# Side-chain replacements in a minibinder against Cyclin-U4-1

A phenylalanine projects from a helix of Arabidopsis thaliana Cyclin-U4-1, flanked by leucines and a second phenylalanine, and the helices of a 66-residue minibinder lie across it. The structures here are modeled, so every effect on binding is a prediction rather than a measurement.

Target sequence: MAELENPSVMSKLIAFLSSLLERVAESNDLTRRVATQSQRVSVFHGLSRPTITIQSYLERIFKYANCSPSCFVVAYVYLDRFTHRQPSLPINSFNVHRLLITSVMVAAKFLDDLYYNNAYYAKVGGISTKEMNFLELDFLFGLGFELNVTPNTFNAYFSYLQKEMTLLQPLSLVVVPSSRSLITFNDDEASHQKQQQQQLAV

Starting binder: SLLFEAAVAYAARDKERFVDLLVEDSGFPREFIEEKLAIYEARARARAAAGSEDDSKFRLYPGEDN

Predicted starting complex, target first:
């Protein structure tokens, strides 16, 4: 709990959760294309892949949802529970954004003393209030209304996120010949540019 | 919170209170919530009767949880 009050911890948590969801979504996108088994289309499934990255979207939610930092760990638990209970609805690039805003909203409304109406979260998520209402309902039924997260479960998921942040720290520092990697971090941007210039006989 | 009370009512099998709370939280008409609940319950009964276990291939956390 006190660790989540540290902005540096939250920034790293957001980055790791985004990275994890990106890898999972990429994997499930590939399975969808090669498998004859269908991934079910749901209210979470958009007509097209959103252009906003998972990380930018999660950063927007963190900036504007005005919820306790704990809600992001709880939302992570909810997403994992949802995946377990809904094997025909794996997280992919078409549904991850809607699942993210919905899981954070449900966490905030369940845990926080001060929370907002669905119109507020719809604005944060860049979707209509009507869509937010449908997403909430399907998410709740998809979870079987199992919304309680015990302290032990919370700590287990949080500890895993922290461990993976340590293991994934090099990903933000990996030399990649892509401008996308150079945009991620100012310090890492400088390192990547220096390393690329050295490779090109600076 | 309304969702906390709804989750408690659901666990207590207080169907009337659960539906009331969910209507207040979501703003959907009561009959829509009742229909959705009926569909959900029918699916849950069908899965229990079949004894099937769906194994998710798309995990976000490698440990045990519930």
């Amino acid at each position: 709990m006190a660790e989540l009050e540290n902005p540096s911890v939250m920034s790293k948590l957001i980055a790791f959760l985004s990275s994890l969801l990106e890898r999972v979504a990429e994997s499930n996108d590939l399975t969808r294309r090669v498998a004859t088994q269908s991934q079910r289309v749901s209210v979470f499934h958009g007509l097209s892949r959103p252009t906003i990255t998972i990380q930018s979207y999660l950063e927007r939610i963190f900036k504007y949802a005005n919820c306790s930092p704990s809600c992001f760990v709880v939302a992570y638990v909810y997403l994992d529970r949802f995946t377990h209970r809904q094997p025909s609805l794996p997280i992919n690039s078409f549904n991850v954004h809607r699942l993210l805003i919905t899981s954070v909203m449900v966490a905030a409304k369940f845990l926080d003393d001060l929370y907002y109406n669905n119109a507020y979260y719809a604005k944060v998520g860049g979707i209509s209030t009507k869509e937010m209402n449908f997403l909430e309902l399907d998410f709740l039924f998809g979870l079987g209304f199992e919304l309680n997260v015990t302290p032990n479960t919370f700590n287990a998921y949080f500890s895993y996120l922290q461990k993976e942040m340590t293991l994934l720290q090099p990903l933000s520092l990996v030399v990649v010949p892509s401008s996308r990697s150079l945009i991620t971090f100012n310090d890492d941007e400088a390192s990547h540019q220096k390393q690329q210039q050295q490779q090109l006989a600076v | 919170s309304l969702l906390f009370e709804a989750a408690v009512a659901y666990a207590a099998r207080d169907k009337e209170r659960f539906v009331d709370l969910l209507v207040e939280d979501s703003g959907f008409p009561r009959e829509f919530i009742e229909e959705k609940l009926a569909i959900y319950e029918a699916r849950a009964r069908a899965r229990a009767a079949a004894g099937s276990e769906d194994d998710s291939k798309f995990r976000l956390y490698p440990g045990e949880d519930n």

That central ring is the target's Phe141. Each round alters the template, meaning the best design so far. Replaced residues always belong to the binder, and the partners they touch belong to the target.

## Round 1: Phe18→Trp + Arg59→Tyr

Phe18, in helix 2, rests on Phe145, while Arg59, in the binder's tail loop, hydrogen-bonds to His84. The pair of replacements is predicted to reduce binding. Trp18 adds contact with Phe141, but Tyr59 lies against Thr83 and His84 without the hydrogen bond, and the binder's Leu22 loses Leu137 and Phe141. The new bulk may simply displace existing packing.

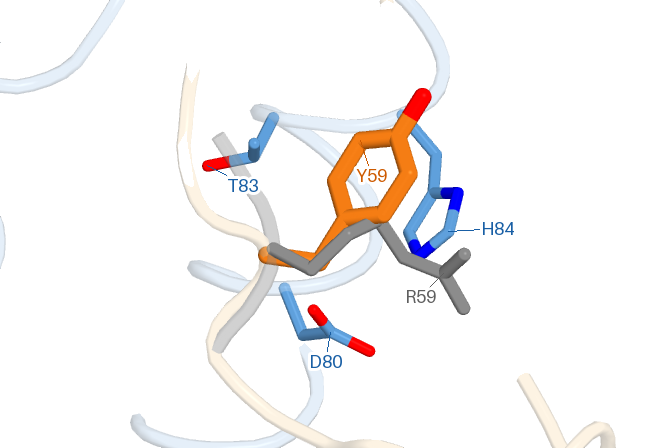
Arg59→Tyr, with the old side chain gray, the new one orange, and target residues Asp80, Thr83 and His84 blue. Here and below, any dashes link polar atoms that lie close in one sampled model; a bond that most other predictions lack is treated as absent in the text.

## Round 2: Asp54→Met + Asp65→Tyr

Asp54, in helix 4, meets Pro87, and Asp65, in the tail, grazes Tyr157. The models make this a worse binder. Met54 turns to Gln37, while Tyr65 lies against Arg81 and His84 and hydrogen-bonds to Glu146. The binder's Arg59 loses its packing against His84, so the tyrosine may be competing for that surface.

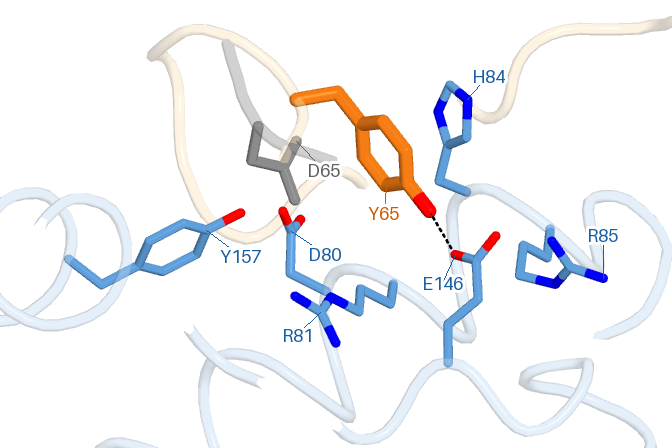
Asp65→Tyr beside the target's Arg81, His84, Glu146 and Tyr157.

## Round 3: Ser26→Arg + Phe28→Asp + Leu60→Thr

Ser26, in helix 2, skims Asn133 and Glu136, and Phe28, in the next loop, covers Asn133, Phe134 and Leu137. In the tail, Leu60 fills a pocket lined by Leu21, Val24, Leu79 and Ile91, its backbone hydrogen-bonded to Tyr76 and Asp80. This variant is predicted to associate far less readily than the template.

The pose shifts. Arg26 gains a salt bridge to Glu136, but Asp28 has no lasting partner, and Thr60 leaves the aliphatic lining. Making two hydrophobic anchors polar probably costs more than the bridge repays.

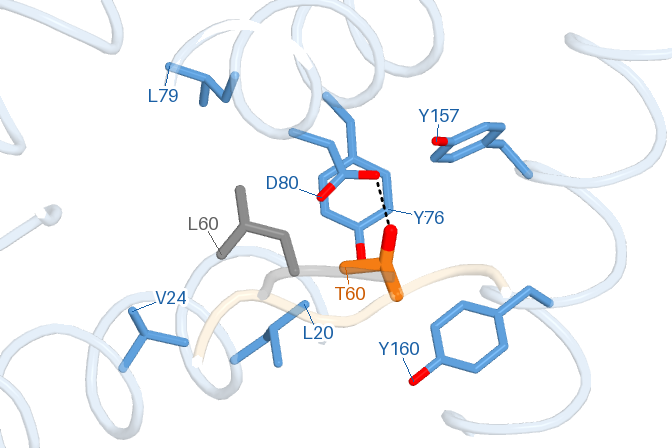
Leu60→Thr among the target's Val24, Tyr76, Leu79, Asp80 and Tyr160.

## Round 4: Phe4→Lys + Leu22→Phe + Lys36→Trp + Leu60→Trp

Phe4, in helix 1, touches Phe110, and Leu22, in helix 2, spans Leu137, Phe141 and Phe145. Lys36, in helix 3, pairs with Asp138, and Leu60 occupies its pocket. Against the template, the variant is expected to be the weaker binder. Lys4 and Phe22 still make contact, and Trp60 reaches the pocket lining. However, the backbone hydrogen bonds at 60 and the salt bridge at 36 disappear, and either loss could matter.

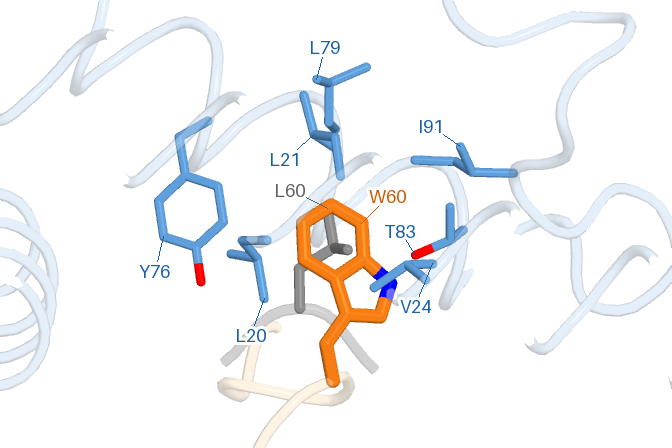
Leu60→Trp among the target's Leu20, Leu21, Val24, Tyr76 and Ile91.

## Round 5: Tyr61→His + Asp65→Tyr

Tyr61, in the tail, lies across Ala156, Tyr157 and Tyr160, with Asp65 at the edge of Tyr157. Computationally, this binder compares unfavorably with the template. The pose moves, His61 holds nothing steadily, Tyr65 meets Thr150, and the binder's Leu60 loses part of its pocket. Histidine may be too small and polar for this aromatic shelf, although the two replacements are not tested separately.

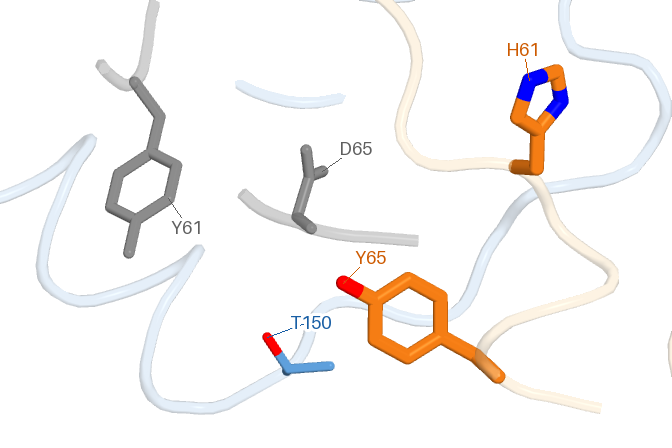
Tyr61→His + Asp65→Tyr near the target's Thr150, with the old binder laid onto the new pose.

## Round 6: Ser52→Asp + Asp54→Glu + Asp55→Gly + Phe58→Asn

All four sit in helix 4. Ser52 and Asp55 have no regular partners, Asp54 touches Pro87, and Phe58 leans on Asn28. Predicted affinity goes up, and this becomes the template.

Asn58 hydrogen-bonds to Thr83 through its own backbone and also to the backbone of Pro87. Glu54 stays on Pro87, while Asp52 and Gly55 make little or no contact. A small amide plausibly suits the exposed backbone of this target loop, but the credit belongs to the set.

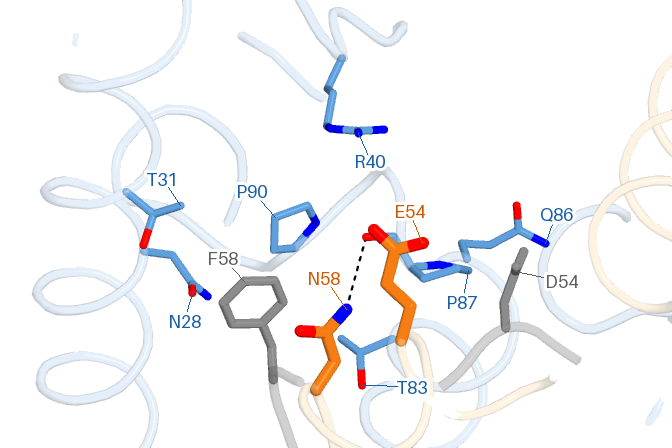
Phe58→Asn + Asp54→Glu near the target's Asn28, Thr83, Gln86, Pro87 and Pro90.

## Round 7: Leu22→Met + Leu37→Tyr

Leu22 touches Leu137, Phe141 and Phe145, and Leu37 approaches Phe141 from helix 3. The prediction is enhanced binding, and both replacements carry forward. Met22 keeps only Phe145, Tyr37 stays on Phe141, and the binder's Tyr10 now reaches that ring too. A more aromatic enclosure of Phe141 may help, though the contacts offer no clear explanation.

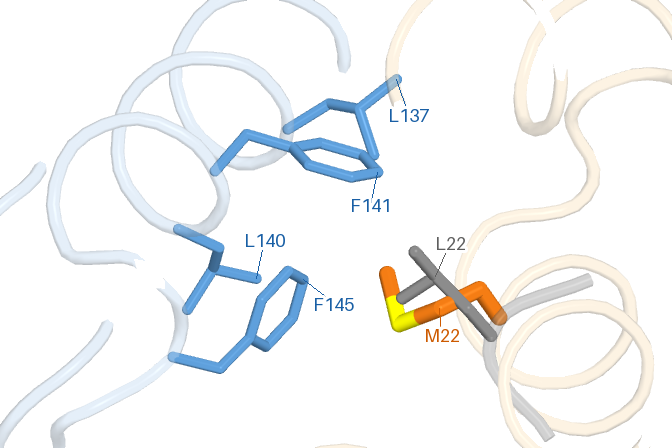
Leu22→Met beside the target's Leu137, Leu140, Phe141 and Phe145.

## Round 8: Met22→Phe + Tyr40→Val + Arg47→Gln

Met22 rests on Phe145. In helix 3, Tyr40 covers Phe141 and Gly142 and hydrogen-bonds to Asp138, while Arg47 bonds to the backbone of Arg85. In the models this is a neutral change, so the template stays. Phe22 spreads over Leu137, Leu140, Phe141 and Phe145, Val40 retains only Phe141, and Gln47 touches Pro87. Broader packing may offset the lost hydrogen bonds.

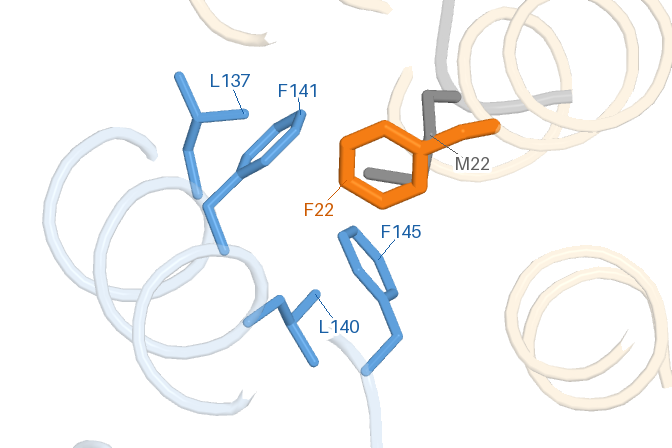
Met22→Phe beside the target's Leu137, Leu140, Phe141 and Phe145.

## Round 9: Met22→Val + Lys36→Val + Leu60→Ile

Met22 meets Phe145, Lys36 bridges to Asp138, and Leu60 sits in its pocket. The variant is probably weaker than the template, although this prediction is uncertain. Val22 keeps Phe145, and Ile60 preserves both the pocket contacts and the backbone hydrogen bonds. Val36 cannot pair with Asp138, which makes it my first suspect.

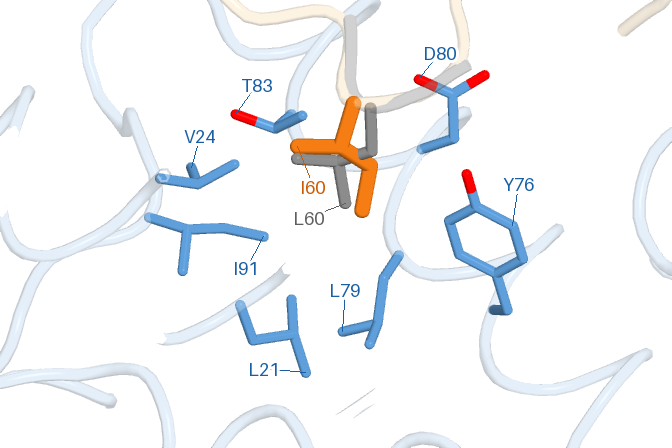
Leu60→Ile among the target's Val24, Tyr76, Leu79, Asp80 and Ile91.

## Round 10: Phe4→Tyr + Tyr61→Phe

Phe4 lies against Phe110, and Tyr61 against Ala156, Tyr157 and Tyr160. Computed binding is comparable to that of the template, which is kept. Both new rings retain the old partners, suggesting that ring packing matters at these positions and the hydroxyl very little.

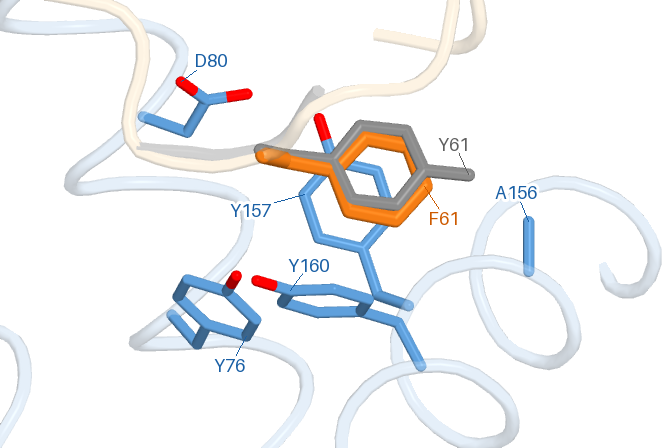
Tyr61→Phe beside the target's Ala156, Tyr157 and Tyr160.

## Round 11: Ile33→Leu + Lys36→Leu + Asn66→Asp

Ile33, in helix 3, touches Leu137, and Lys36 pairs with Asp138. The terminal Asn66 hydrogen-bonds to Asp80, Tyr157 and, through its backbone, Arg81. Predicted affinity falls sharply.

Both leucines find hydrophobic partners, but the salt bridge is gone, and Asp66 only brushes Asn152 and Thr153. The target's Asp80 may repel the new carboxylate, releasing the terminus while helix 3 also loses a polar attachment.

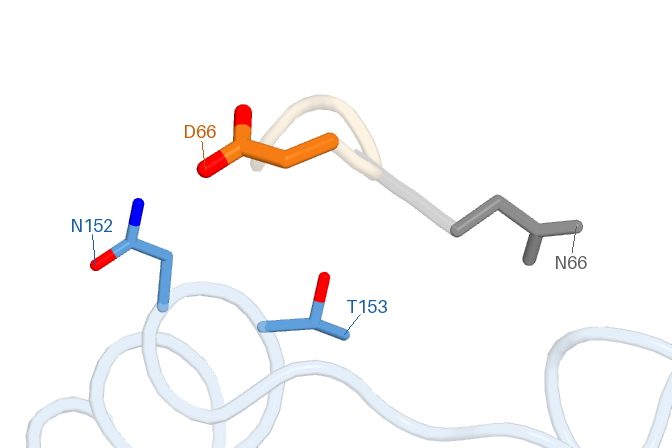
Asn66→Asp near the target's Asn152 and Thr153, with the old binder laid onto the new pose.

## Round 12: Phe4→Tyr + Ser56→Lys + Tyr61→Phe

Phe4 contacts Phe110, Tyr61 covers the aromatic shelf, and Ser56, in helix 4, hardly reaches His84. The set is predicted to enhance binding slightly, and it becomes the template. The rings keep their partners, and the binder gains hydrogen bonds from Asn58 to the Gln86 backbone and from Asn66 to His84. Only Lys56 distinguishes this variant from round 10, yet it too merely grazes His84, so any benefit is probably indirect.

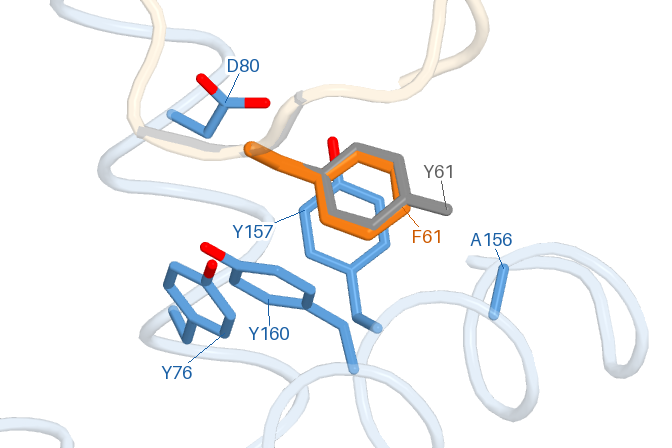
Tyr61→Phe with the target's Tyr76, Asp80, Ala156, Tyr157 and Tyr160.

## Round 13: Tyr37→Trp + Lys56→Leu + Phe61→Trp

Tyr37 sits on Phe141, Lys56 skims His84, and Phe61 occupies the shelf. The modeled result is a worse binder. Trp61 keeps the shelf and adds Tyr76, and Leu56 remains peripheral, but Trp37 nearly loses Phe141. The larger ring may fit poorly at 37, though the other replacements could share the blame.

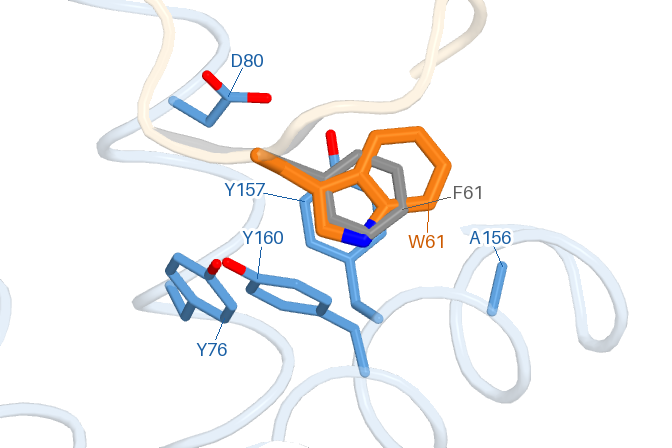
Phe61→Trp beside the target's Tyr76, Ala156, Tyr157 and Tyr160.

## Round 14: Phe32→Tyr + Gly55→Ser + Pro62→Tyr

Phe32, in helix 3, covers Phe134 and Leu137. Gly55 lightly meets Thr83, His84 and Pro87, and Pro62, in the tail, rests on Tyr160. The variant is expected to associate less readily than the template. Tyr32 keeps its partners and Ser55 touches Pro87, but Tyr62 finds no settled contact, and the binder's Arg47 leaves Arg85. Proline may supply both a compact packing surface and useful stiffness.

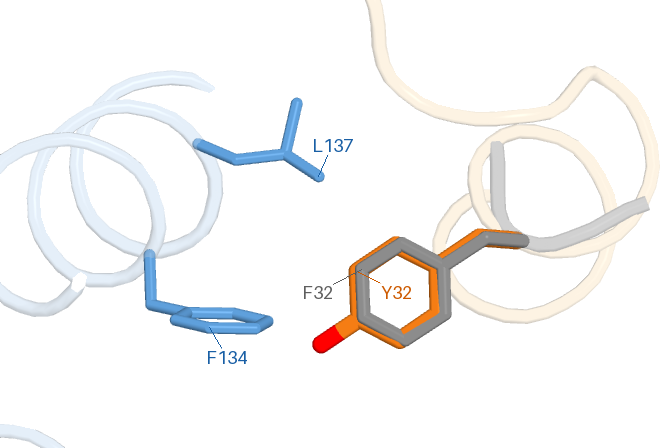
Phe32→Tyr beside the target's Phe134 and Leu137.

## Round 15: Asp52→Asn + Phe61→Asp + Asn66→Gln

In this template Asp52 hydrogen-bonds to His84, Phe61 covers the shelf, and Asn66 holds Arg81 and His84. Computed binding compares unfavorably with the template's. The pose shifts, and none of the new residues keeps a stable contact. A carboxylate probably suits the shelf poorly, and the longer glutamine may misplace the terminal amide.

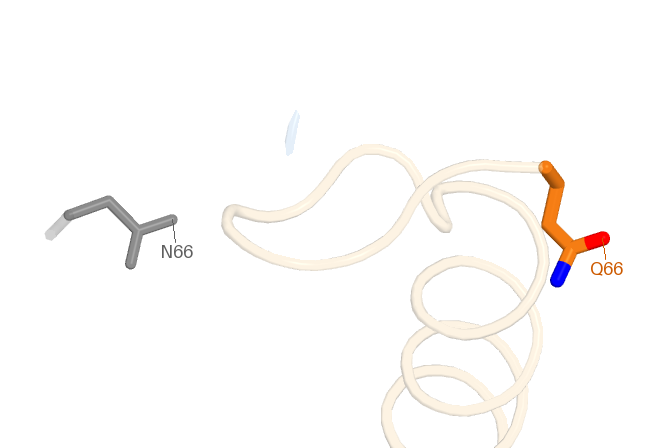
Asn66→Gln, with the old binder laid onto the new pose and no target residue close enough to draw.

## What the target wants from a binder

The best design is the round 12 variant, which also carries the replacements of rounds 6 and 7. It is predicted to bind far better than the start, with a confidently modeled interface.

Final binder: SLLYEAAVAYAARDKERFVDLMVEDSGFPREFIEEKYAIYEARARARAAAGDEEGKKNRLFPGEDN

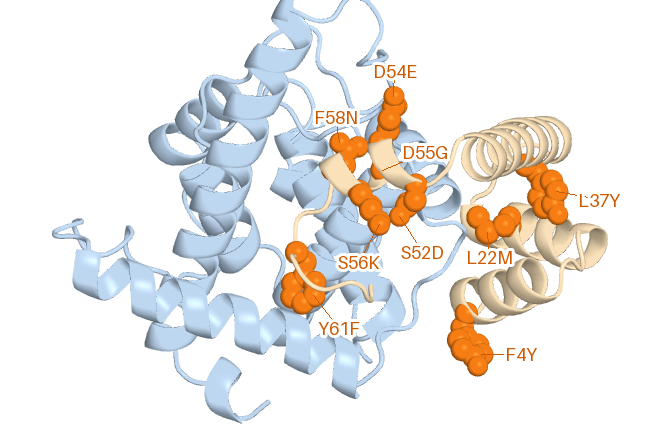
The final complex, with the target pale blue, the binder pale orange, and side chains that differ from the start as orange spheres.

On the target's hydrophobic face of Phe134, Leu137, Phe141 and Phe145, the predictions favor a largely aromatic cover. The binder supplies Tyr10, Phe18, Met22, Phe28, Phe32, Tyr37 and Tyr40, while its Leu3 and Tyr4 extend the cover to Phe110. At the rim they favor lysine at 36, paired with the target's Asp138.

In the binder's tail, they favor leucine at 60 with its backbone bonded to Tyr76 and Asp80, phenylalanine or tyrosine at 61, and proline at 62 against Tyr160. Along the target's more polar stretch from Asp80 to Pro87, they favor hydrogen-bonding side chains: asparagine at 58 and 66, and arginine at 59.

The predictions argue against small polar or acidic residues at binder positions 28, 60 and 61, hydrophobic residues at 36, and aspartate at 66. Every variant that adds a tryptophan also ranks lower, even where the ring gains contacts. Because all the replacements come in groups, these single-position preferences remain inferences.